Editing a nanobody against UPF0102 protein NOR51B_33

An arginine projects from one helix of the target, a long, charged side chain among alanines and larger hydrophobic residues. The target is UPF0102 protein NOR51B_33 from Cellvibrionales, and the binder is a 112-residue nanobody. Every structure and binding effect described here is computed, and nothing has been measured.

Target sequence: MRSEGNQWEIKAASFLRGHGLTIIVQNFTCPFGEIDLIGDDQGVIVFVEVRKRKRSRFGNAASSVGRAKQKKIIRSAAFYLQQHGAMADTHCRFDVIAYDVGADDPDTPKWLRSAFSANAMAHGYQTQ

Starting nanobody: EVQLVESGGGLVQAGGSLRLSCVASGITGGLDVAAWYRQPPGNERDWVATIFEGITNYADSVKGRFTVSRDNAKNTLYLQMNSLEPEDTATYYCWDLFRKIWGQGTLVTVSS

The two are predicted to dock like this:
């Protein structure tokens, strides 16, 4: 185990591998931000944000990613896809792995598939 | 709905220059991530250049000769092509990464 600072990302990677994802990159960093995990789900590139709940701040806070963070993740994903030359025909999605450290089973996360979309209405895009 | 319309293609002699434009309609707030692709006759579509937040990236084959830019006030993406070679002959497409839409394309023919 490397550092305690990324133990949740390591747990999330193991969880996703157990559910059939291939993990391509851990902790991708670029000028626009960071992506905790990048995986491949049967030809779909999955950009994963790993979150943990310390104390209940809000009922939905652990499972939602704020719009500013979503924008950074989406922009970092665009940079990744461009570097790998697979933009036009590449299917991708944005998932969240959320751990509740105060739960009865804190090692089992909630997996929010397609938790947000690059086509969010806040940017004038068609949302779906 | 969103549409991308390319223009500025044509016939040019080797060593010449062209400036392509891609106008986006149906967008508020401008283009976020935009790219140019090209499809040479009888070949697959190739990536040319991308612009994202002022950061530009180019295919090695065009680096130093092509410049991508955009004008968000006009919702327009540009490709300045200098020192054109016959190998640059292709239909050039504008691409919006997240909306996954293509323009109709504009043909560039570079004669020797």
């Amino acid at each position: 185990m490397r550092s305690e600072g990324n133990q949740w990302e390591i747990k999330a990677a193991s969880f996703l591998r157990g559910h059939g994802l291939t993990i391509i990159v851990q902790n991708f960093t670029c000028p626009f931000g960071e992506i905790d995990l990048i995986g491949d789900d049967q030809g779909v590139i999955v950009f994963v944000e790993v979150r943990k709940r310390k104390r209940s701040r809000f009922g939905n806070a652990a499972s939602s990613v704020g719009r500013a963070k979503q924008k950074k993740i989406i922009r970092s994903a665009a940079f990744y896809l461009q570097q790998h030359g697979a933009m036009a025909d590449t299917h991708c999605r944005f998932d969240v792995i959320a751990y509740d450290v105060g739960a009865d089973d804190p090692d089992t996360p909630k997996w929010l598939r397609s938790a947000f979309s690059a086509n969010a209405m806040a940017h004038g895009y068609q949302t779906q | 709905e969103v549409q991308l319309v390319e223009s500025g293609g044509g016939l040019v002699q080797a060593g010449g220059s062209l400036r392509l434009s891609c106008v986006a309609s149906g967008i508020t707030g401008g283009l976020d991530v935009a790219a140019w692709y090209r499809q040479p006759p009888g070949n697959e579509r190739d990536w040319v250049a991308t612009i994202f937040e002022g950061i530009t990236n180019y295919a090695d084959s065009v680096k130093g000769r092509f410049t991508v830019s955009r004008d968000n006030a006009k919702n327009t993406l540009y490709l300045q092509m200098n020192s054109l070679e016959p190998e640059d002959t292709a239909t050039y497409y504008c691409w919006d990464l997240f909306r996954k839409i293509w323009g109709q394309g504009t043909l560039v023919t570079v004669s020797s």

Numbering runs sequentially along each chain and follows no antibody scheme. All edits are in the nanobody, and each candidate is built on the best design so far, called the template. The first template is the starting nanobody, for which no reliable binding pose is predicted.

The Gly29Asn candidate, edited in CDR1, is set against the template, and its predicted binding is indistinguishable. Neither version settles convincingly on the target, so there are no contacts to interpret. Gly29 stays.

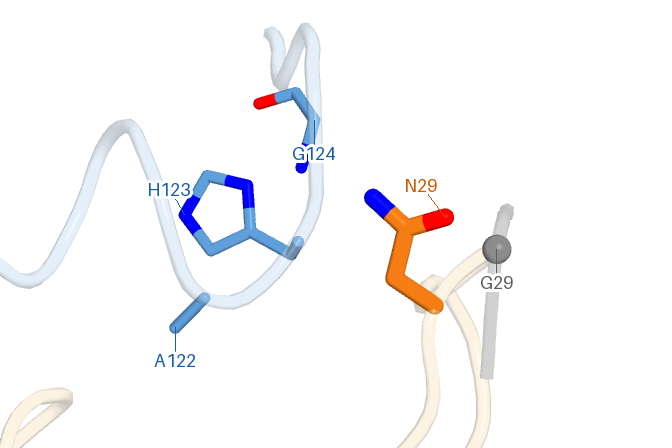
Gly29Asn with target Ala122, His123 and Gly124, showing the old side chain in gray, the new one in orange and target residues in blue. The close-ups each come from a single predicted structure, whose polar contacts are dashed; a bond that most other predictions lack is treated as absent in the text.

Grafting Phe52Ile onto the template's CDR2 improves its predicted grip. A credible pose now appears, with Ile52 lying against target Phe32, in a loop, and target Arg75, Ala78 and Phe79, on the helix. A compact, branched hydrophobe may fit between loop and helix more easily than a ring, though there is no dependable earlier pose to compare. The edit is carried forward.

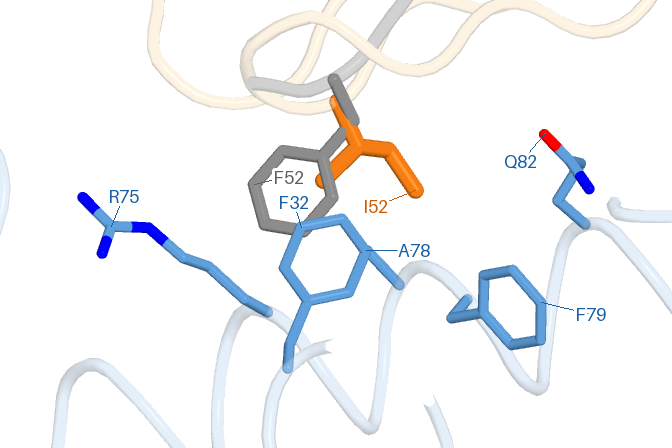
Phe52Ile with target Phe32, Arg75, Ala78, Phe79 and Gln82.

The Leu97Phe form, edited in CDR3, is predicted to perform better than the template. Leucine rests only on target Ala78, whereas phenylalanine also reaches target Ile74, Leu81 and Met87. The ring probably covers a hydrophobic patch that leucine leaves partly open. Binder Trp47 also picks up target Gln82, while binder Val33 and Phe98 come away from target Ala78, and the latter from target Ala77 too. Phe97 joins the template.

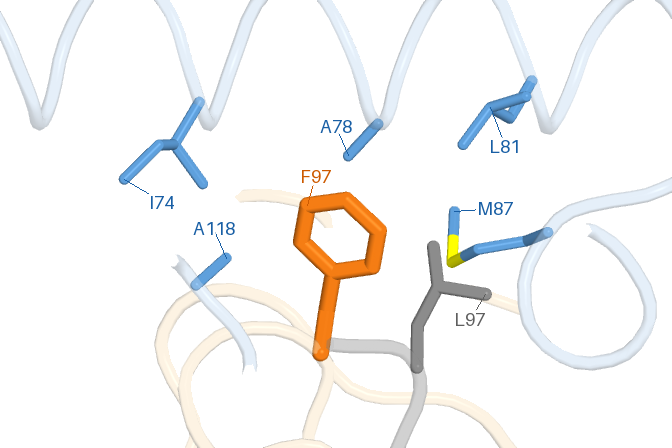
Leu97Phe with target Ile74, Ala78, Leu81, Met87 and Ala118.

Set against the template, Glu53Arg + Phe97Gln shows far inferior predicted binding and no longer has a reliable pose. In the template, CDR2 residue Glu53 touches target Phe32 and forms a salt bridge with target Arg75, so arginine here could bring like charges together. Glutamine at binder position 97 meanwhile offers a polar amide to the hydrophobic patch. Either edit could be responsible, and this candidate cannot separate them. Both are dropped.

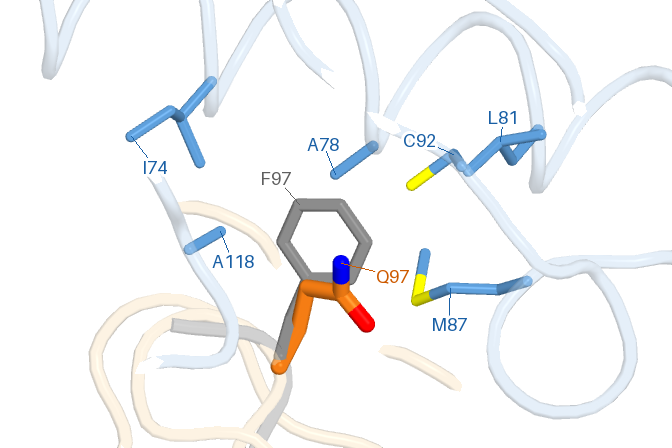
Phe97Gln, with the variant laid onto the earlier design's pose, beside target Ile74, Ala78, Leu81, Met87 and Cys92.

Adding Phe98Leu in CDR3 improves the template's modelled grip. Both residues make a backbone-to-backbone hydrogen bond with target Asn119, but phenylalanine leans on target Ile74, while leucine lies against target Met121 and Ala122. The smaller hydrophobe may sit more comfortably beside that stretch of chain. Leu98 is kept.

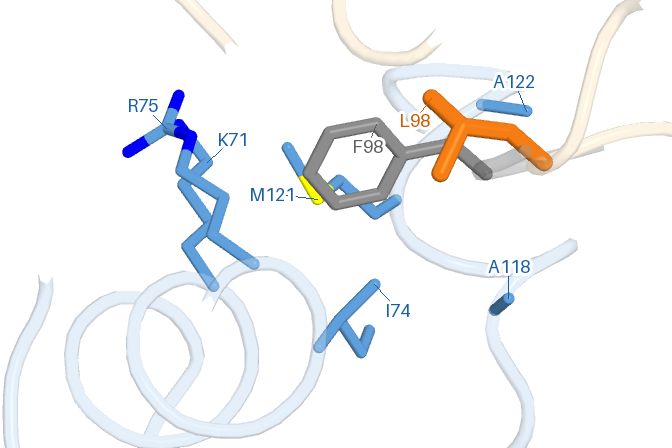
Phe98Leu with target Lys71, Ile74, Arg75, Met121 and Ala122.

Gly29Asn comes up again on the current template and is predicted to perform on a par with it. Glycine only grazes target Ala122, while asparagine forms a hydrogen bond to the backbone of target Met121. That bond may merely replace one with water, for little net gain. The template keeps glycine.

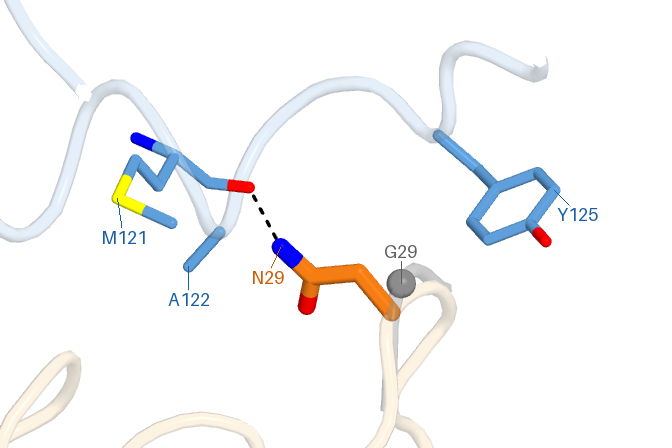
Gly29Asn with target Met121, Ala122 and Tyr125.

When Phe97Thr is compared with the template, its computed binding is far inferior. The ring's packing across target Ile74, Ala78, Leu81 and Met87 shrinks to a faint touch on Ala78. The pose shifts as well: binder Ile52 leaves target Arg75, and binder Leu98 loses its backbone bond to target Asn119. Threonine is probably too short and polar for the patch, and the ring seems to help position the whole nanobody. Phe97 stays.

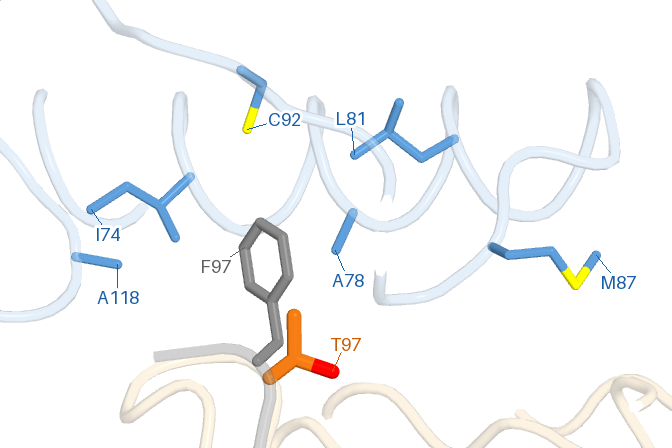
Phe97Thr with target Ile74, Ala78, Leu81, Met87 and Cys92.

Putting Asp32Ser into CDR1 leaves the predicted grip essentially unchanged. Aspartate forms a salt bridge with target Arg75 and rests against target Met121, whereas serine makes no lasting contact. Binder Trp47 also loses target Gln82. The salt bridge apparently adds little, perhaps because pairing the charges barely repays the cost of stripping their water. Asp32 remains.

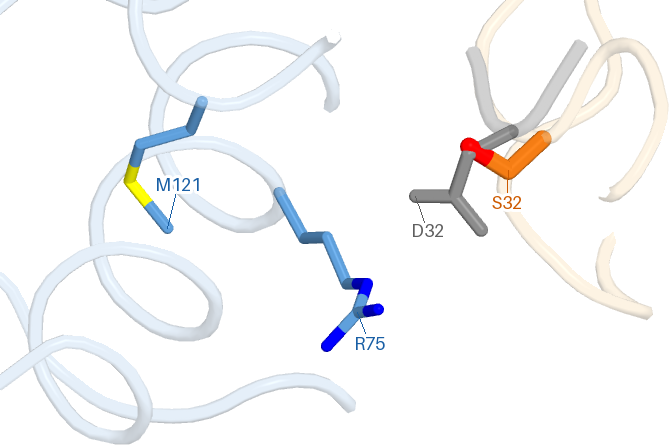
Asp32Ser with target Arg75 and Met121.

The Phe97Tyr form is expected to bind about as well as the template. Tyrosine still covers target Ile74, Ala78 and Met87 and adds hydrogen bonds to the backbone of target Ile74 and Ala78. It gives up target Leu81, and the contact of binder Trp47 with target Gln82 goes, as does the backbone bond from binder Leu98 to target Asn119. Taken with leucine and threonine, this suggests that the aromatic ring is what counts, with no net benefit from the hydroxyl. Phenylalanine is retained.

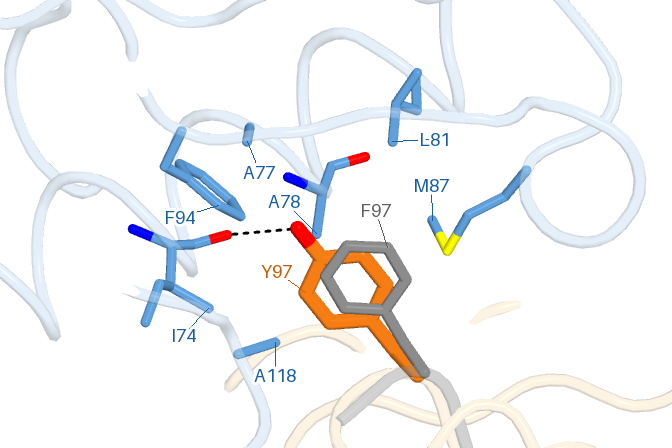
Phe97Tyr with target Ile74, Ala77, Ala78, Leu81, Met87 and Phe94.

The CDR3 candidate Arg99Met is set against the template, and their predicted binding cannot be told apart. Arginine only brushes target Asn119 and Ala122, while methionine settles against both, and binder Ile27 reaches target Ala122 too. In exchange, binder Asp32 loses its salt bridge to target Arg75 and binder Trp47 parts from target Gln82. The gains and losses may cancel, or all be small. The edit is not kept.

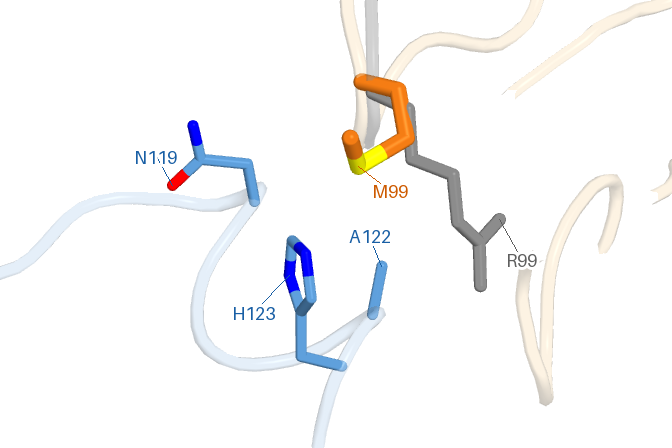
Arg99Met with target Asn119, Ala122 and His123.

Grafting Glu53Met onto the template leaves its computed grip about the same. Methionine lies against target Phe32 and Arg75 but cannot replace glutamate's salt bridge to the arginine. Target Arg75 also loses its bridge to binder Asp32 and its contact with binder Ile52, and binder Ile55 lifts off target Pro31. Since all this is tolerated, charge pairing with the arginine again looks dispensable, though the new packing may compensate. The template is unchanged.

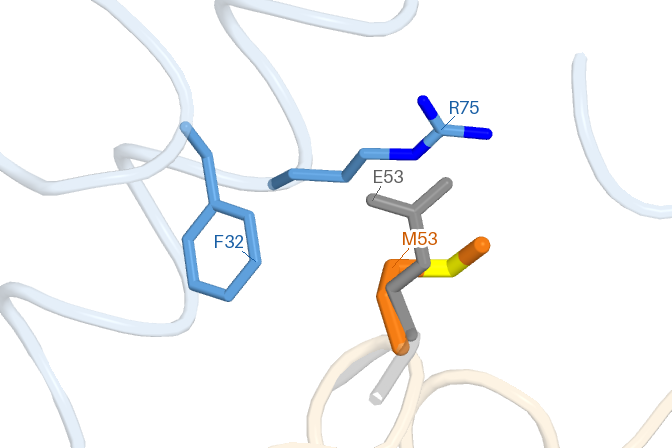
Glu53Met with target Phe32 and Arg75.

The Thr50His form, edited in CDR2, performs far worse than the template in the predictions. Threonine hydrogen-bonds to target Gln82 and nestles against both it and target Met87. Histidine still touches the glutamine but loses the bond and the methionine, and binder Ile55 separates from target Pro31. This spot likely suits a small side chain with a well-placed hydroxyl, which a bulky imidazole cannot imitate. Thr50 stays.

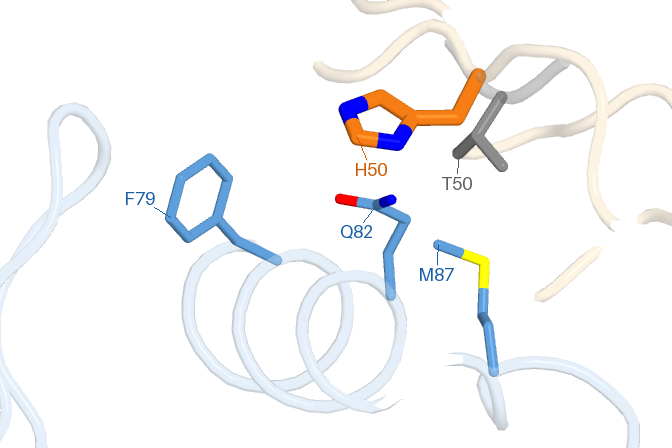
Thr50His with target Phe79, Gln82 and Met87.

Compared with the template, Glu53Gly + Ile55Met, both in CDR2, has superior predicted binding. Gly53 gives up the salt bridge and hardly meets target Arg75. Met55 keeps isoleucine's contact with target Phe32 and trades target Pro31 for Phe79. Elsewhere, binder Val33 gains target Arg75 and Ala78, binder Phe97 reaches target Phe94, and binder Leu98 loses its backbone bond to target Asn119. Flexible methionine often fits well against aromatic rings, and glycine may let the loop relax, but neither edit is tested alone, so the credit belongs to the pair. Both enter the template.

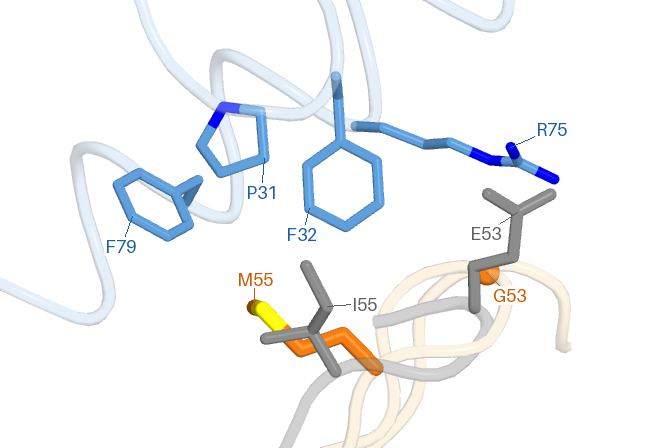
Glu53Gly + Ile55Met with target Pro31, Phe32, Arg75 and Phe79.

Introducing Asp32Glu loosens the template's predicted grip. Glutamate preserves the salt bridge to target Arg75 and adds contact with target Met121, while binder Asn57 meets target Gln82. However, binder Val33 loses target Arg75 and Ala78, and binder Thr50 loses its hydrogen bond to target Gln82. Since serine is tolerated here on an earlier template, the likely problem is extra length disturbing the surrounding fit. Asp32 is retained.

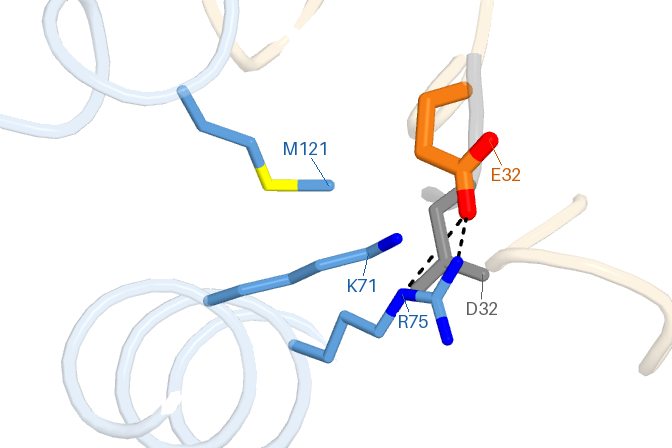
Asp32Glu with target Lys71, Arg75 and Met121.

The Val33Ile form, edited in CDR1, is modelled as binding on a par with the template. Isoleucine keeps valine's contacts with target Arg75 and Ala78 and extends to target Ile74. Binder Leu98 regains its backbone bond to target Asn119, and both it and binder Arg99 rest on target Ala122, but binder Phe97 withdraws from target Cys92 and Phe94. The extra carbon seems to redistribute the packing without improving it. Val33 stays.

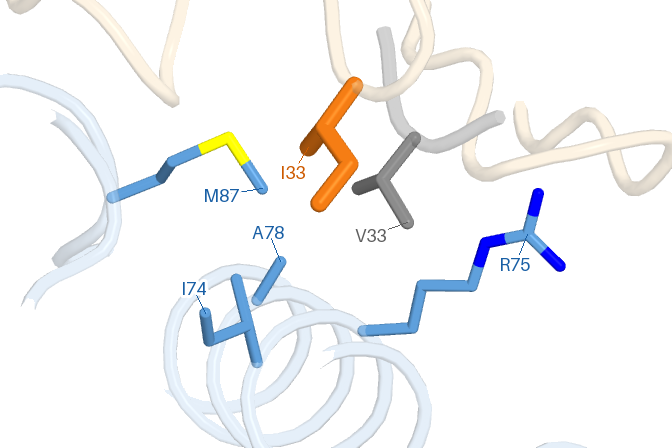
Val33Ile with target Ile74, Arg75, Ala78 and Met87.

Lys100Arg, in CDR3, is set against the template, and its computed binding is indistinguishable. Lysine just skims target Thr90 and Cys92, while arginine hydrogen-bonds to the backbone of target Ala88 and Thr90. As at binder position 29, new polar contacts bring no clear gain, possibly because water serves those groups equally well. Lys100 stays.

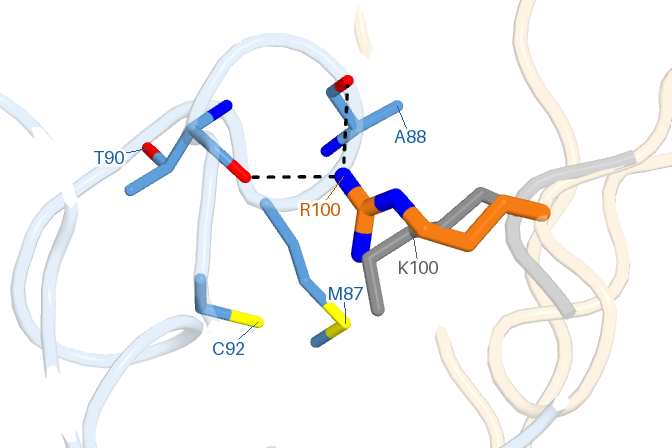
Lys100Arg with target Met87, Ala88, Thr90 and Cys92.

The best design overall carries Phe52Ile + Glu53Gly + Ile55Met + Leu97Phe + Phe98Leu. It is predicted to bind far better than the starting nanobody, with a confidently modelled interface.

Final nanobody: EVQLVESGGGLVQAGGSLRLSCVASGITGGLDVAAWYRQPPGNERDWVATIIGGMTNYADSVKGRFTVSRDNAKNTLYLQMNSLEPEDTATYYCWDFLRKIWGQGTLVTVSS

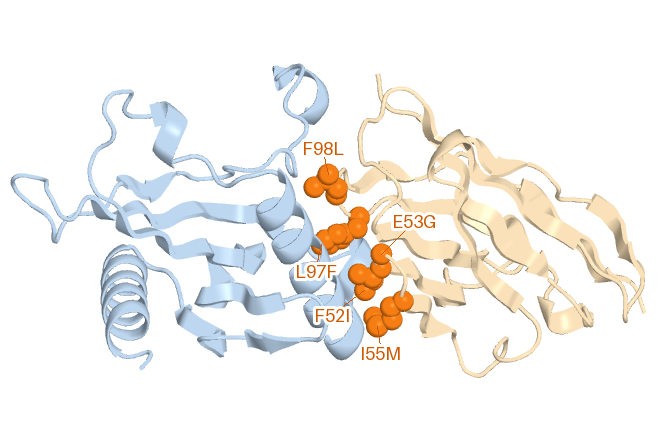
The final complex, with the target in pale blue, the binder in pale orange and the side chains that differ from the start as orange spheres.

For this target, the predictions favor hydrophobic coverage of the helical face from Ile74 to Gln82 and the residues beside it. Binder position 97 is the clearest anchor and does best with an aromatic ring, phenylalanine or tyrosine. In CDR2, the favored arrangement has Ile52 and Met55 against target Phe32 and Phe79, with Gly53 accompanying the methionine, and a small Thr50 hydrogen-bonding to target Gln82. Leucine is preferred to phenylalanine at binder position 98, where it ends up on target Ile74, and valine or isoleucine serves at binder position 33.

Around that core, binder Tyr37, Trp95 and Trp102 gather on target Ala88, binder Trp47 meets target Gln82, and binder Arg45 forms a salt bridge with target Asp89, though no edit tests these. Salt bridges to target Arg75 appear optional, and added hydrogen bonds from binder positions 29 and 100 bring no predicted advantage. On the binder, the predictions favor keeping the close hydrophobic fit while avoiding a small or polar replacement for the ring at 97, a bulky residue such as histidine at 50, and the longer acid at 32.